# Fitting an antibody to the charged helices of a DUF465 protein

A helical surface that mixes arginines and acidic residues with leucines and alanines is an awkward thing to bind. A partner has to cover the nonpolar patches without burying the neighboring charges unpaired. That was the problem posed by this target, a DUF465 domain-containing protein from a Gammaproteobacteria bacterium.

Target sequence: MSKAKPDPIHHRIRHLVSRFPDREEIIRKLHVTNVNFEALCDRYHQVSEEIEGLHRQGGAAVEDIDALKHRRAALEEELMGMMSAGTRI

Starting antibody Fv: VH: QVQLQESGAEVMKPGASVKISCKATGYNIKSKTMEWVKQRPGHGLEWIGEIYPGSGATYYNEKFKGKATFTADTSSNTAYMQLSSLTSEDSAVYYCARLRFYFDYWGQGTTLTVSS VL: DIELTQSPATLSVTPGDSVSLSCRASQSISNFLHWYQQKSHESPRLLIKYASQLMSGIPSRFSGSGSGTDFTLSINSVETEDFGMYFCQQMYGLALTFGGGTKLEIK

The two are predicted to dock like this:
């Protein structure tokens, strides 16, 4: 019986890949090879999931959603820096 | 009701290591980030860093890299901080706190005394 | 790292006085600034979120104002239960920081 190869990081990076669809290859590479990138990706995923959950529920305070979006943007900036450095020699 | 219960006070000698626990009740620690904070008289509050127990991901204040190590045991709903190579500068009260949008719940604090 | 400077370090007052505590950031942090109260031998308690929003259960004599770099916590008619330490905290950056604190004490 042939087993389909699991994609163990697919769920964990889906928000970041959705945000940067042309960067999936470097995202996957850094997720495996860079412990700090992996940690920040997991934080990005967690914050993104919380924002989605609050939007689904409705009624969340605007400031709480804006704070999460700001934290996501700060994580994006750090992750973009790592992705840019990872594509250089 | 969310509560964070830290382990008891510690008296340690220089050079030793200590592990402080933070047991959560009222929520699953996998769902939120746990923060660690140091308080010394005259130095106020210093953020040490955080752990997201859902993945084990950690992020440290640069000042505490090599000093503090965070772990978590999701089956016991407990977060841990280990402090290594203790010096008198490590004598402080240590808090865990939950991060959602801000630090919404704090542990009661663990007093660490490092003396020869 | 974003520095937060609180002033004064100590504020001695009589109950009934009105006071203001300052927190100044080394760069703009928008409204991502929170205020905590810490009474003697207790852990901190969140008083005000996002510079100006009172947490549930906090008396209305507390208020916060400011945006960007300059923030103020005000207590209108201080009560004896208000004495203790007050800290500001920024959550604009990924590296979180606290101010040095202001001690509110009885004159």
């Amino acid at each position: 019986m042939s087993k389909a190869k699991p994609d163990p990081i697919h769920h964990r990076i889906r928000h970041l890949v959705s945000r940067f669809p042309d960067r999936e290859e470097i995202i996957r590479k850094l997720h495996v090879t860079n412990v700090n990138f992996e940690a920040l990706c997991d934080r990005y995923h967690q914050v993104s999931e919380e924002i989605e959950g609050l939007h689904r529920q409705g009624g969340a305070a605007v400031e709480d959603i804006d704070a999460l979006k700001h934290r996501r943007a700060a994580l994006e900036e750090e992750l973009m820096g790592m992705m840019s450095a990872g594509t250089r020699i | 009701q969310v509560q964070l219960q830290e382990s008891g006070a510690e008296v340690m000698k220089p050079g030793a290591s200590v592990k402080i626990s933070c047991k959560a009740t009222g929520y699953n620690i996998k769902s939120k980030t746990m923060e660690w904070v140091k308080q010394r008289p005259g130095h106020g509050l210093e953020w040490i860093g955080e752990i997201y127990p859902g993945s084990g991901a950690t992020y440290y204040n640069e000042k505490f890299k090599g000093k503090a190590t965070f772990t978590a045991d999701t089956s016991s709903n407990t977060a841990y901080m280990q402090l290594s190579s203790l010096t008198s500068e490590d004598s402080a009260v240590y808090y865990c706190a939950r991060l959602r949008f801000y630090f919404d719940y704090w542990g009661q604090g663990t007093t660490l005394t490092v003396s020869s | 790292d974003i520095e937060l400077t609180q002033s004064p370090a100590t504020l001695s007052v009589t109950p009934g006085d009105s006071v203001s505590l300052s927190c100044r950031a080394s760069q703009s942090i928008s409204n991502f600034l929170h205020w905590y109260q810490q009474k003697s031998h207790e852990s901190p308690r969140l008083l005000i979120k996002y510079a100006s929003q009172l947490m549930s259960g906090i008396p209305s004599r507390f208020s916060g104002s400011g945006s960007g770099t300059d923030f103020t916590l005000s207590i209108n008619s201080v009560e004896t239960e208000d004495f203790g330490m007050y800290f500001c905290q920024q959550m604009y950056g990924l590296a979180l920081t606290f101010g040095g604190g202001t001690k509110l004490e009885i004159k």

HC and LC mark the antibody's heavy and light variable domains, with numbering sequential along each chain. Every structure and binding effect here was predicted by a model, and none was measured. Each variant was built on, and compared with, the current lead, initially the starting antibody.

## Variant 1: CDR-H3 and CDR-L3

HC Leu99Phe/LC Tyr92Met was far less likely to bind, by the model. LC Tyr92 had rested against target His70 and hydrogen-bonded to it through the backbone, while HC Leu99 only grazed target Arg71. No reliable complex emerged, so lost ring packing and crowding at HC 99 were only possible explanations.

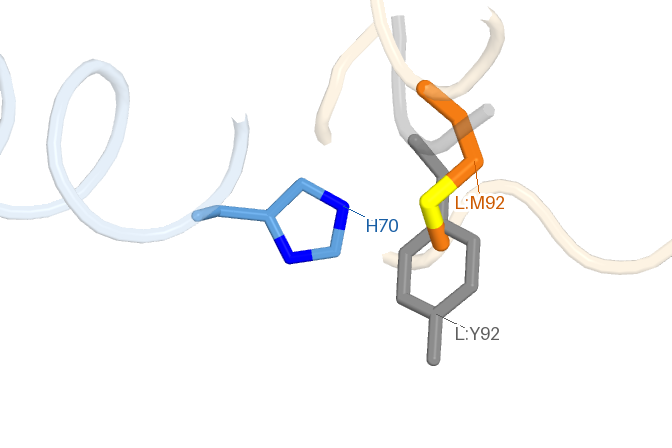
LC Tyr92Met beside target His70, with the old side chain gray, the new one orange and target residues blue. Each close-up shows one of several predicted models, with close polar atoms joined by dashes; some don't hold up in repeat predictions, and the text doesn't count them.

## Variant 2: CDR-H1, CDR-H2 and CDR-L3

HC Thr33Trp/HC Ala57Thr/LC Leu94Phe was expected to reduce affinity. HC Trp33 packed against target Arg43 and Gln46, HC Thr57 hydrogen-bonded to Asp42, and LC Phe94 reached Leu40 and Arg71 while leaving Ala74. However, HC Glu50 lost its salt bridge to target Arg71. The added bulk may have disturbed more than it contributed.

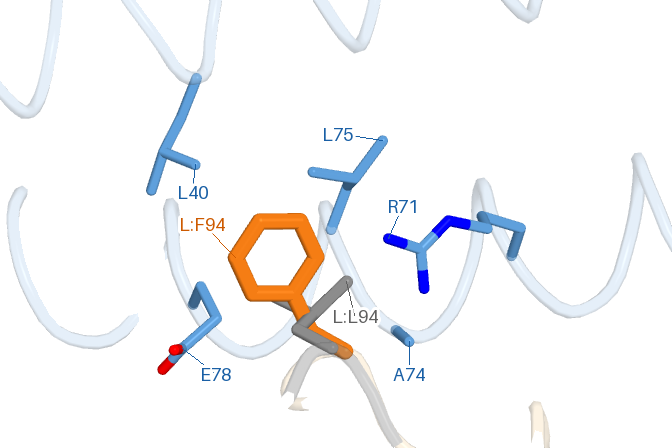
LC Leu94Phe among target Leu40, Arg71, Ala74, Leu75 and Glu78.

## Variant 3: CDR-H2 and CDR-H3

With HC Ser55Tyr/HC Arg100Lys, predicted affinity decreased sharply. HC Ser55 had hydrogen-bonded to target Asp42, whereas tyrosine lay against His45. HC Lys100 kept the positive charge but lost the salt bridge to target Glu50, merely brushing Asp64. Two polar anchors disappeared together, which plausibly explained the drop.

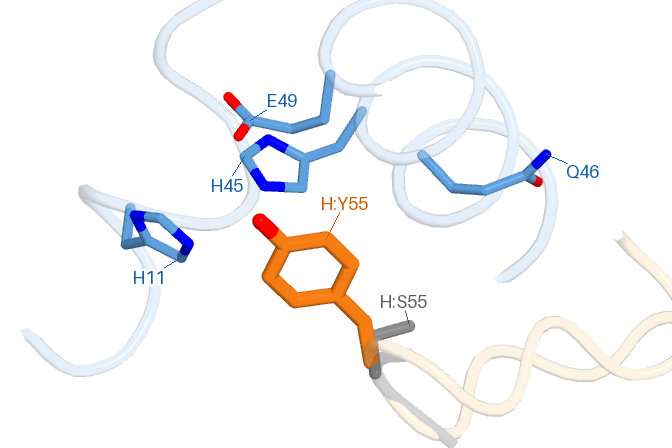
HC Ser55Tyr near target His45 and Gln46, with the old binder laid onto the new pose.

## Variant 4: CDR-L3

LC Tyr92Trp/LC Leu96Tyr was predicted to boost binding, and became the current lead. Tryptophan preserved both interactions with target His70. LC Leu96 had hardly reached target Arg71, but tyrosine hydrogen-bonded to both Arg43 and Arg71. Its hydroxyl may have offered the arginines a partner that leucine could not, offsetting another loss of the HC Glu50 bridge to Arg71.

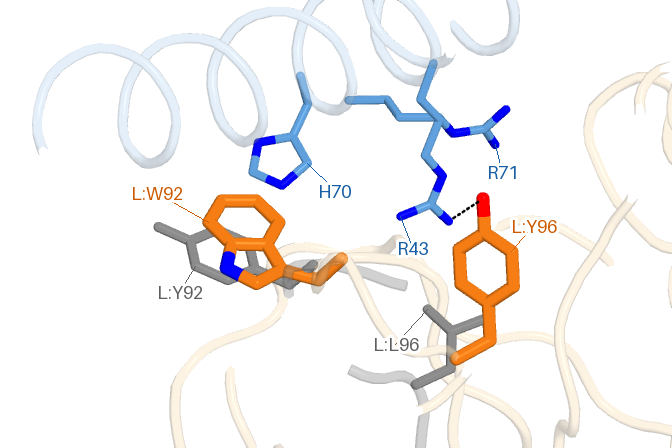
LC Tyr92Trp/LC Leu96Tyr with target Arg43, His70 and Arg71.

## Variant 5: CDR-L3

LC Met91Glu/LC Leu94Ile was expected to hurt badly. LC Met91 had sat at the edge of target Arg71, and LC Leu94 had covered Ala74, Leu75 and Glu78. The model found no dependable binding arrangement. Isoleucine was a conservative change, so suspicion fell on the new carboxylate, which would be costly to bury without a well-placed partner.

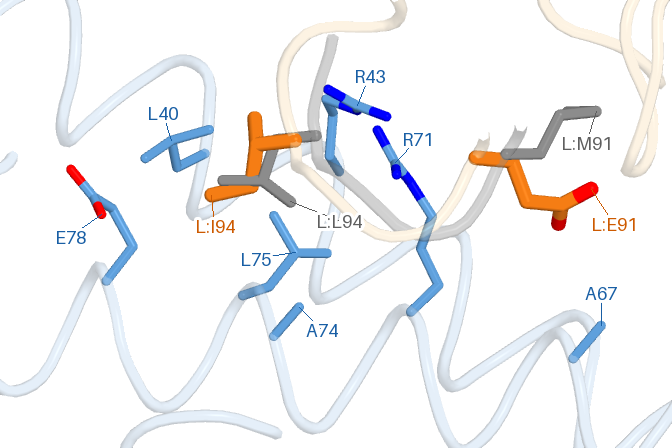
LC Met91Glu/LC Leu94Ile with target Arg43, Arg71, Ala74 and Leu75.

## Variant 6: CDR-H2 and CDR-L3

HC Tyr59Arg/LC Tyr96Asp was predicted to diminish binding greatly. HC Tyr59 had lain across target Ala39, Leu40 and Arg43, and LC Tyr96 had hydrogen-bonded to Arg43 and Arg71. No convincing complex formed. Arginine may have been repelled by target Arg43, and aspartate may have been too short to replace tyrosine.

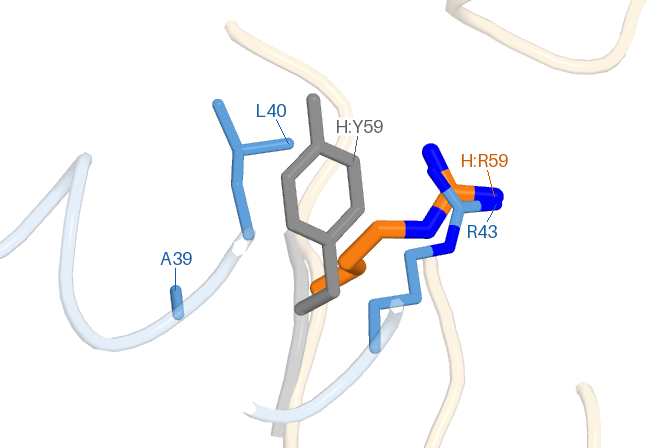
HC Tyr59Arg near target Ala39, Leu40 and Arg43, with the variant laid onto the earlier design's pose.

## Variant 7: CDR-H2 and CDR-H3

Predicted affinity fell steeply for HC Tyr59His/HC Tyr102Leu. Histidine kept target Ala39 but lost Leu40 and Arg43, and HC 102 gave up its faint contact with Asp64. The antibody also shifted on the target. The smaller, more polar ring probably covered this patch less well, though either mutation could have caused the movement.

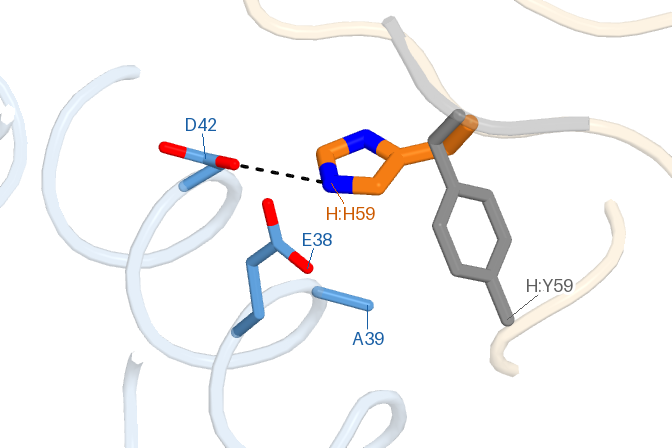
HC Tyr59His near target Glu38, Ala39 and Asp42, with the old binder laid onto the new pose.

## Variant 8: CDR-H3 and CDR-L2

HC Phe101Tyr/LC Tyr50Ala was less likely to bind, according to the model. HC 101 still packed against target Leu54, Asp64 and Leu68. LC Ala50, however, retained only target Glu63, losing the packing with Asp64 and Ala67 and the hydrogen bond to Asp64. Removing that tyrosine looked the likelier cost.

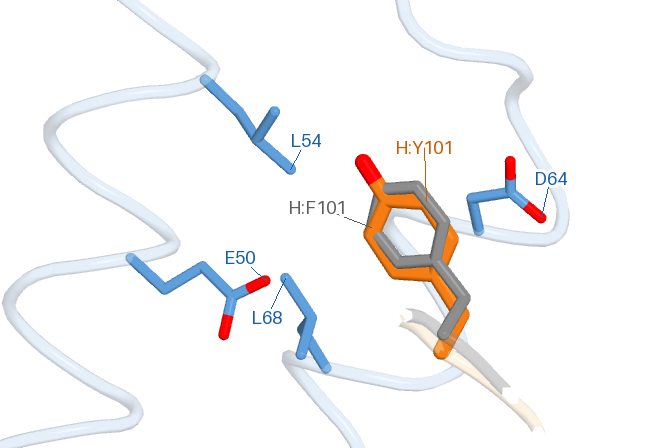
HC Phe101Tyr with target Glu50, Leu54, Asp64 and Leu68.

## Variant 9: CDR-H2 and CDR-L3

HC Glu50Asp/LC Tyr96Glu was expected to reduce affinity substantially. Both new carboxylates formed salt bridges with target Arg43, but LC 96 no longer engaged Arg71, and LC Leu94 lost its backbone hydrogen bond to Arg43. Two acids gathered around one arginine may have repelled each other while leaving the tyrosine's space unfilled.

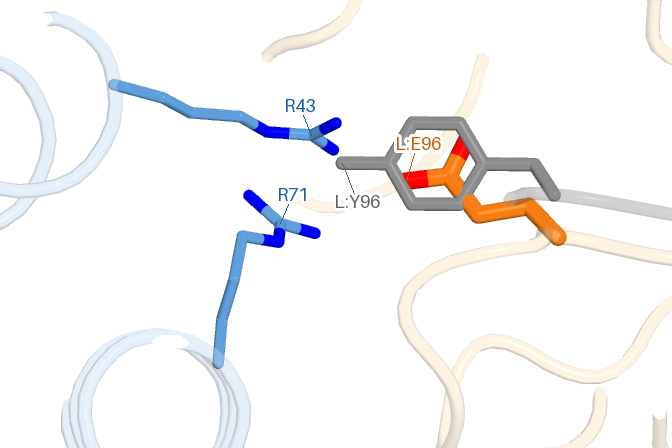
LC Tyr96Glu with target Arg43 and Arg71.

## Variant 10: CDR-L1 and CDR-L3

With LC Phe32Tyr/LC Leu94Ile, predicted affinity increased, giving a new lead. LC Tyr32 still packed against target Ala67 and His70, LC Ile94 kept leucine's contacts, and HC Leu99 settled against Arg71. These contacts did little to explain the gain. Isoleucine's presence here did strengthen the suspicion against LC Met91Glu in variant 5.

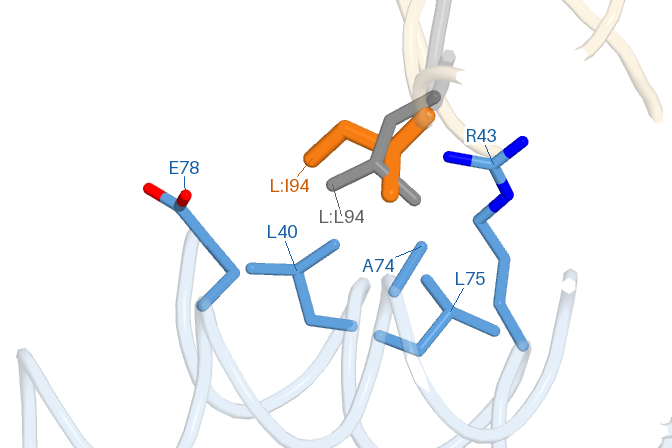
LC Leu94Ile among target Leu40, Arg43, Ala74, Leu75 and Glu78.

## Variant 11: CDR-H2 and CDR-H3

HC Gly54Ser/HC Thr58Ala/HC Phe101Lys was expected to enhance affinity, and all three mutations were carried forward. HC 54 and HC 58 had little or no target contact before or after. HC Lys101 lost target Leu68 but still packed against Leu54 and added a salt bridge to Asp64. Lysine's hydrocarbon stem and charged tip seemed suited to this mixed patch, although its effect was not isolated. HC Tyr52 also moved from target Gln46 onto Ala39, Asp42 and Arg43.

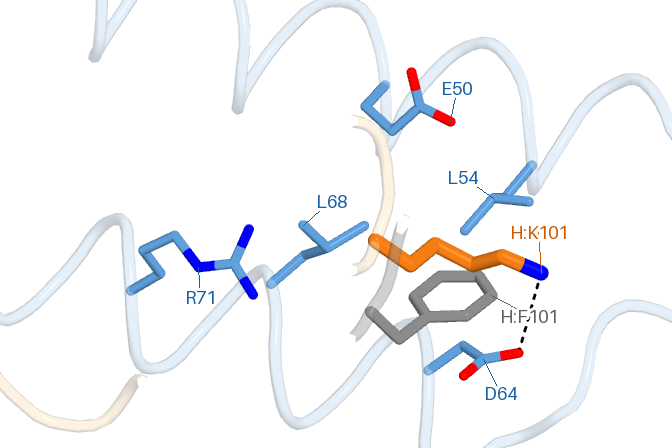
HC Phe101Lys with target Glu50, Leu54, Asp64, Leu68 and Arg71.

## Variant 12: CDR-H3 and CDR-L3

HC Leu99Arg/LC Ile94Glu made binding much less likely in the model, which could not place the antibody reliably. HC Leu99 had sat beside target Arg71, where another arginine risked repulsion. LC Ile94 had packed against target Leu75, a poor neighbor for a carboxylate, with Glu78 also nearby. Either mismatch could have been responsible.

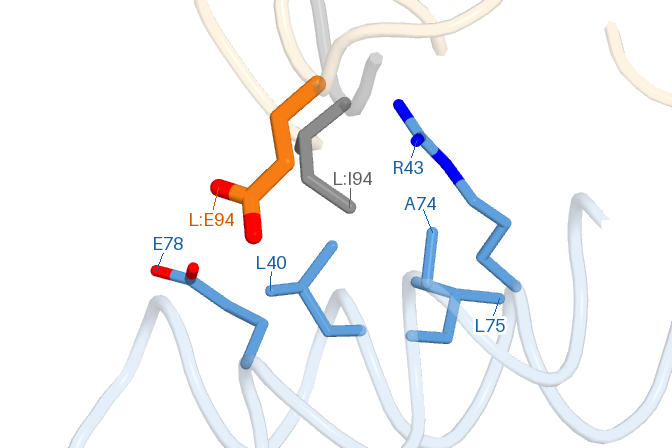
LC Ile94Glu near target Ala74, Leu75 and Glu78, with the variant laid onto the earlier design's pose.

## Variant 13: CDR-H2 and CDR-H3

HC Tyr59Leu/HC Leu99Glu was predicted to diminish binding markedly. HC Leu59 held target Leu40 but lost Asn36 and Ala39. HC Glu99 ended up near the like charge of target Glu50 instead of pairing with Arg71. Reduced coverage and repulsion probably both contributed, and HC Ser55 also lost a hydrogen bond to target Arg12.

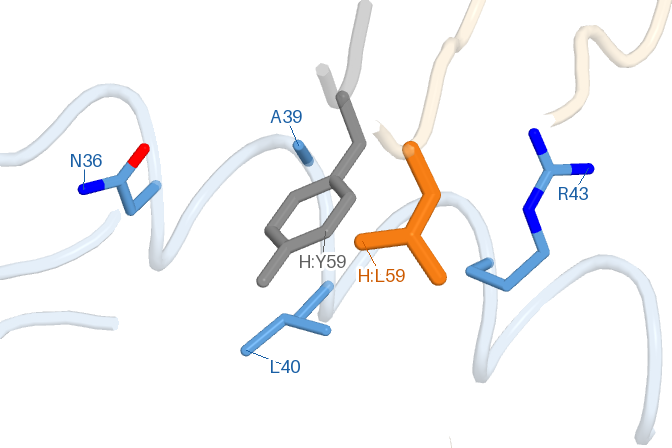
HC Tyr59Leu with target Asn36, Ala39, Leu40 and Arg43.

## Variant 14: CDR-H2 and CDR-H3

HC Ser55Pro/HC Tyr59Glu/HC Arg100Ser brought a large decrease in predicted affinity. It removed the hydroxyl that bonded to target Arg12 and Asp42, the ring over Asn36, Ala39 and Leu40, and the charge paired with target Glu50. With no trustworthy complex to inspect, the three losses could not be separated.

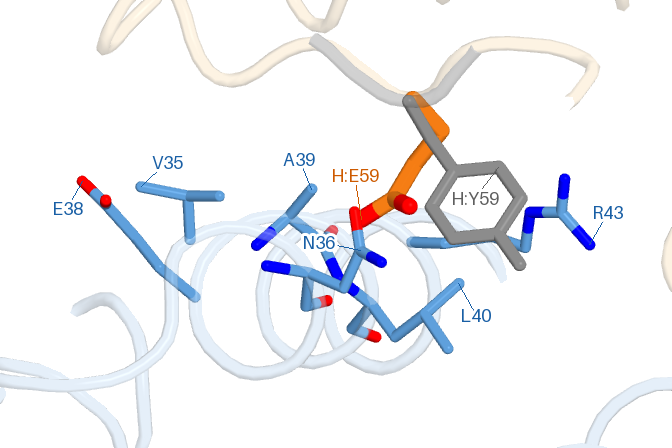
HC Tyr59Glu near target Asn36, Glu38, Ala39 and Leu40, with the variant laid onto the earlier design's pose.

## Variant 15: CDR-L3

LC Ile94Leu/LC Tyr96Asn was expected to hurt considerably. LC Leu94 touched target Ala74 and Glu78 as well as Leu75. LC Asn96 hydrogen-bonded to target Arg71 but abandoned Arg43, and HC Arg100 and Lys101 lost their backbone bonds to Arg71. Since earlier leads had carried leucine at LC 94, the missing tyrosine was the stronger suspect.

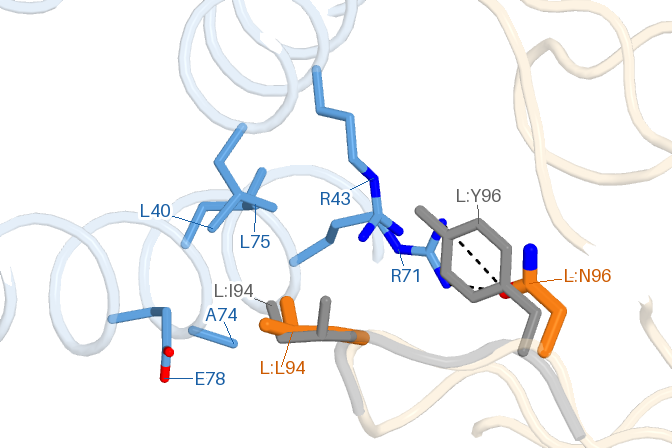
LC Ile94Leu/LC Tyr96Asn with target Arg43, Arg71, Ala74, Leu75 and Glu78.

## Variant 16: CDR-H2

HC Tyr52Phe/HC Ser55Asn was far less likely to bind, by the model. HC Phe52 kept target Ala39, Asp42 and Arg43 and added Gln46, while HC Asn55 preserved the hydrogen bonds to Arg12 and Asp42. The contacts did not account for so large a drop.

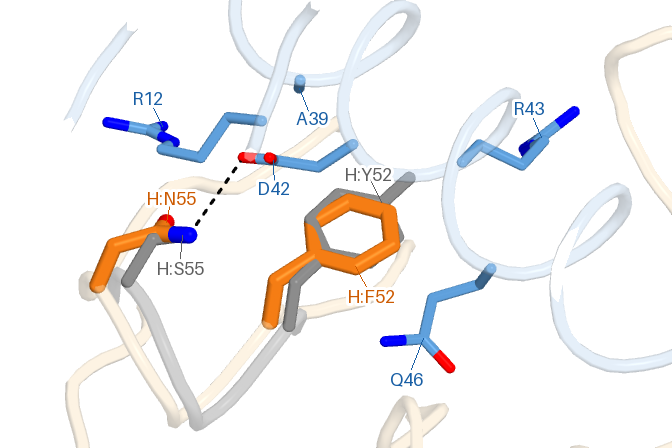
HC Tyr52Phe/HC Ser55Asn with target Arg12, Ala39, Asp42, Arg43 and Gln46.

## The resulting antibody

Variant 11 was the best design overall, with a well-defined modelled interface and much stronger predicted binding than the start. It carried HC Gly54Ser/Thr58Ala/Phe101Lys and LC Phe32Tyr/Tyr92Trp/Leu94Ile/Leu96Tyr.

Final sequence: VH: QVQLQESGAEVMKPGASVKISCKATGYNIKSKTMEWVKQRPGHGLEWIGEIYPSSGAAYYNEKFKGKATFTADTSSNTAYMQLSSLTSEDSAVYYCARLRKYFDYWGQGTTLTVSS VL: DIELTQSPATLSVTPGDSVSLSCRASQSISNYLHWYQQKSHESPRLLIKYASQLMSGIPSRFSGSGSGTDFTLSINSVETEDFGMYFCQQMWGIAYTFGGGTKLEIK

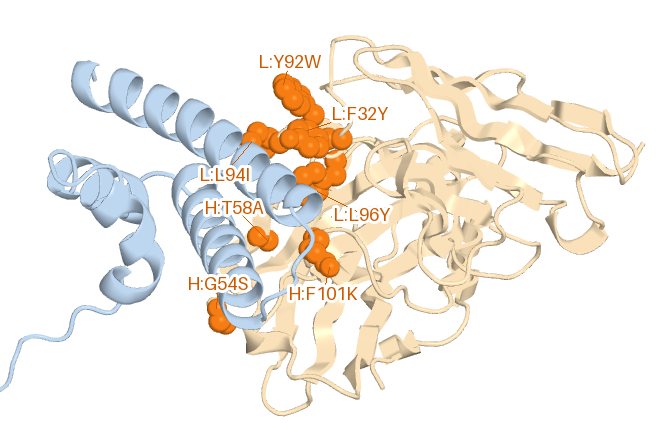
The final complex, with the target pale blue, the binder pale orange and side chains changed from the start as orange spheres.

## What this target wants

The predictions favored positive charges facing the target's acids: HC Lys32 and Arg100 for target Glu50, and HC Lys101 and LC Lys49 for Asp64. Target Arg43 was served by one acid, HC Glu50, together with LC Tyr96, while Arg71 bonded to the CDR-H3 backbone.

Aromatic rings covered much of the remaining surface: HC Tyr52 and Tyr59 around target Ala39, LC Tyr50 over Glu63, Asp64 and Ala67, and LC Tyr32 and Trp92 at His70. The predictions also favored a small serine at HC 55, between target Arg12 and Asp42, and an aliphatic side chain at LC 94 against Leu75.

They disfavored variants that replaced HC Tyr59, Leu99, Ser55 or Arg100, replaced LC Tyr50 or Tyr96, or put acids into CDR-L3. Because mutations always came in groups, these position-level preferences remained inferences. A nearby arginine was not enough to justify a carboxylate, and keeping the same contacts did not guarantee the same predicted affinity.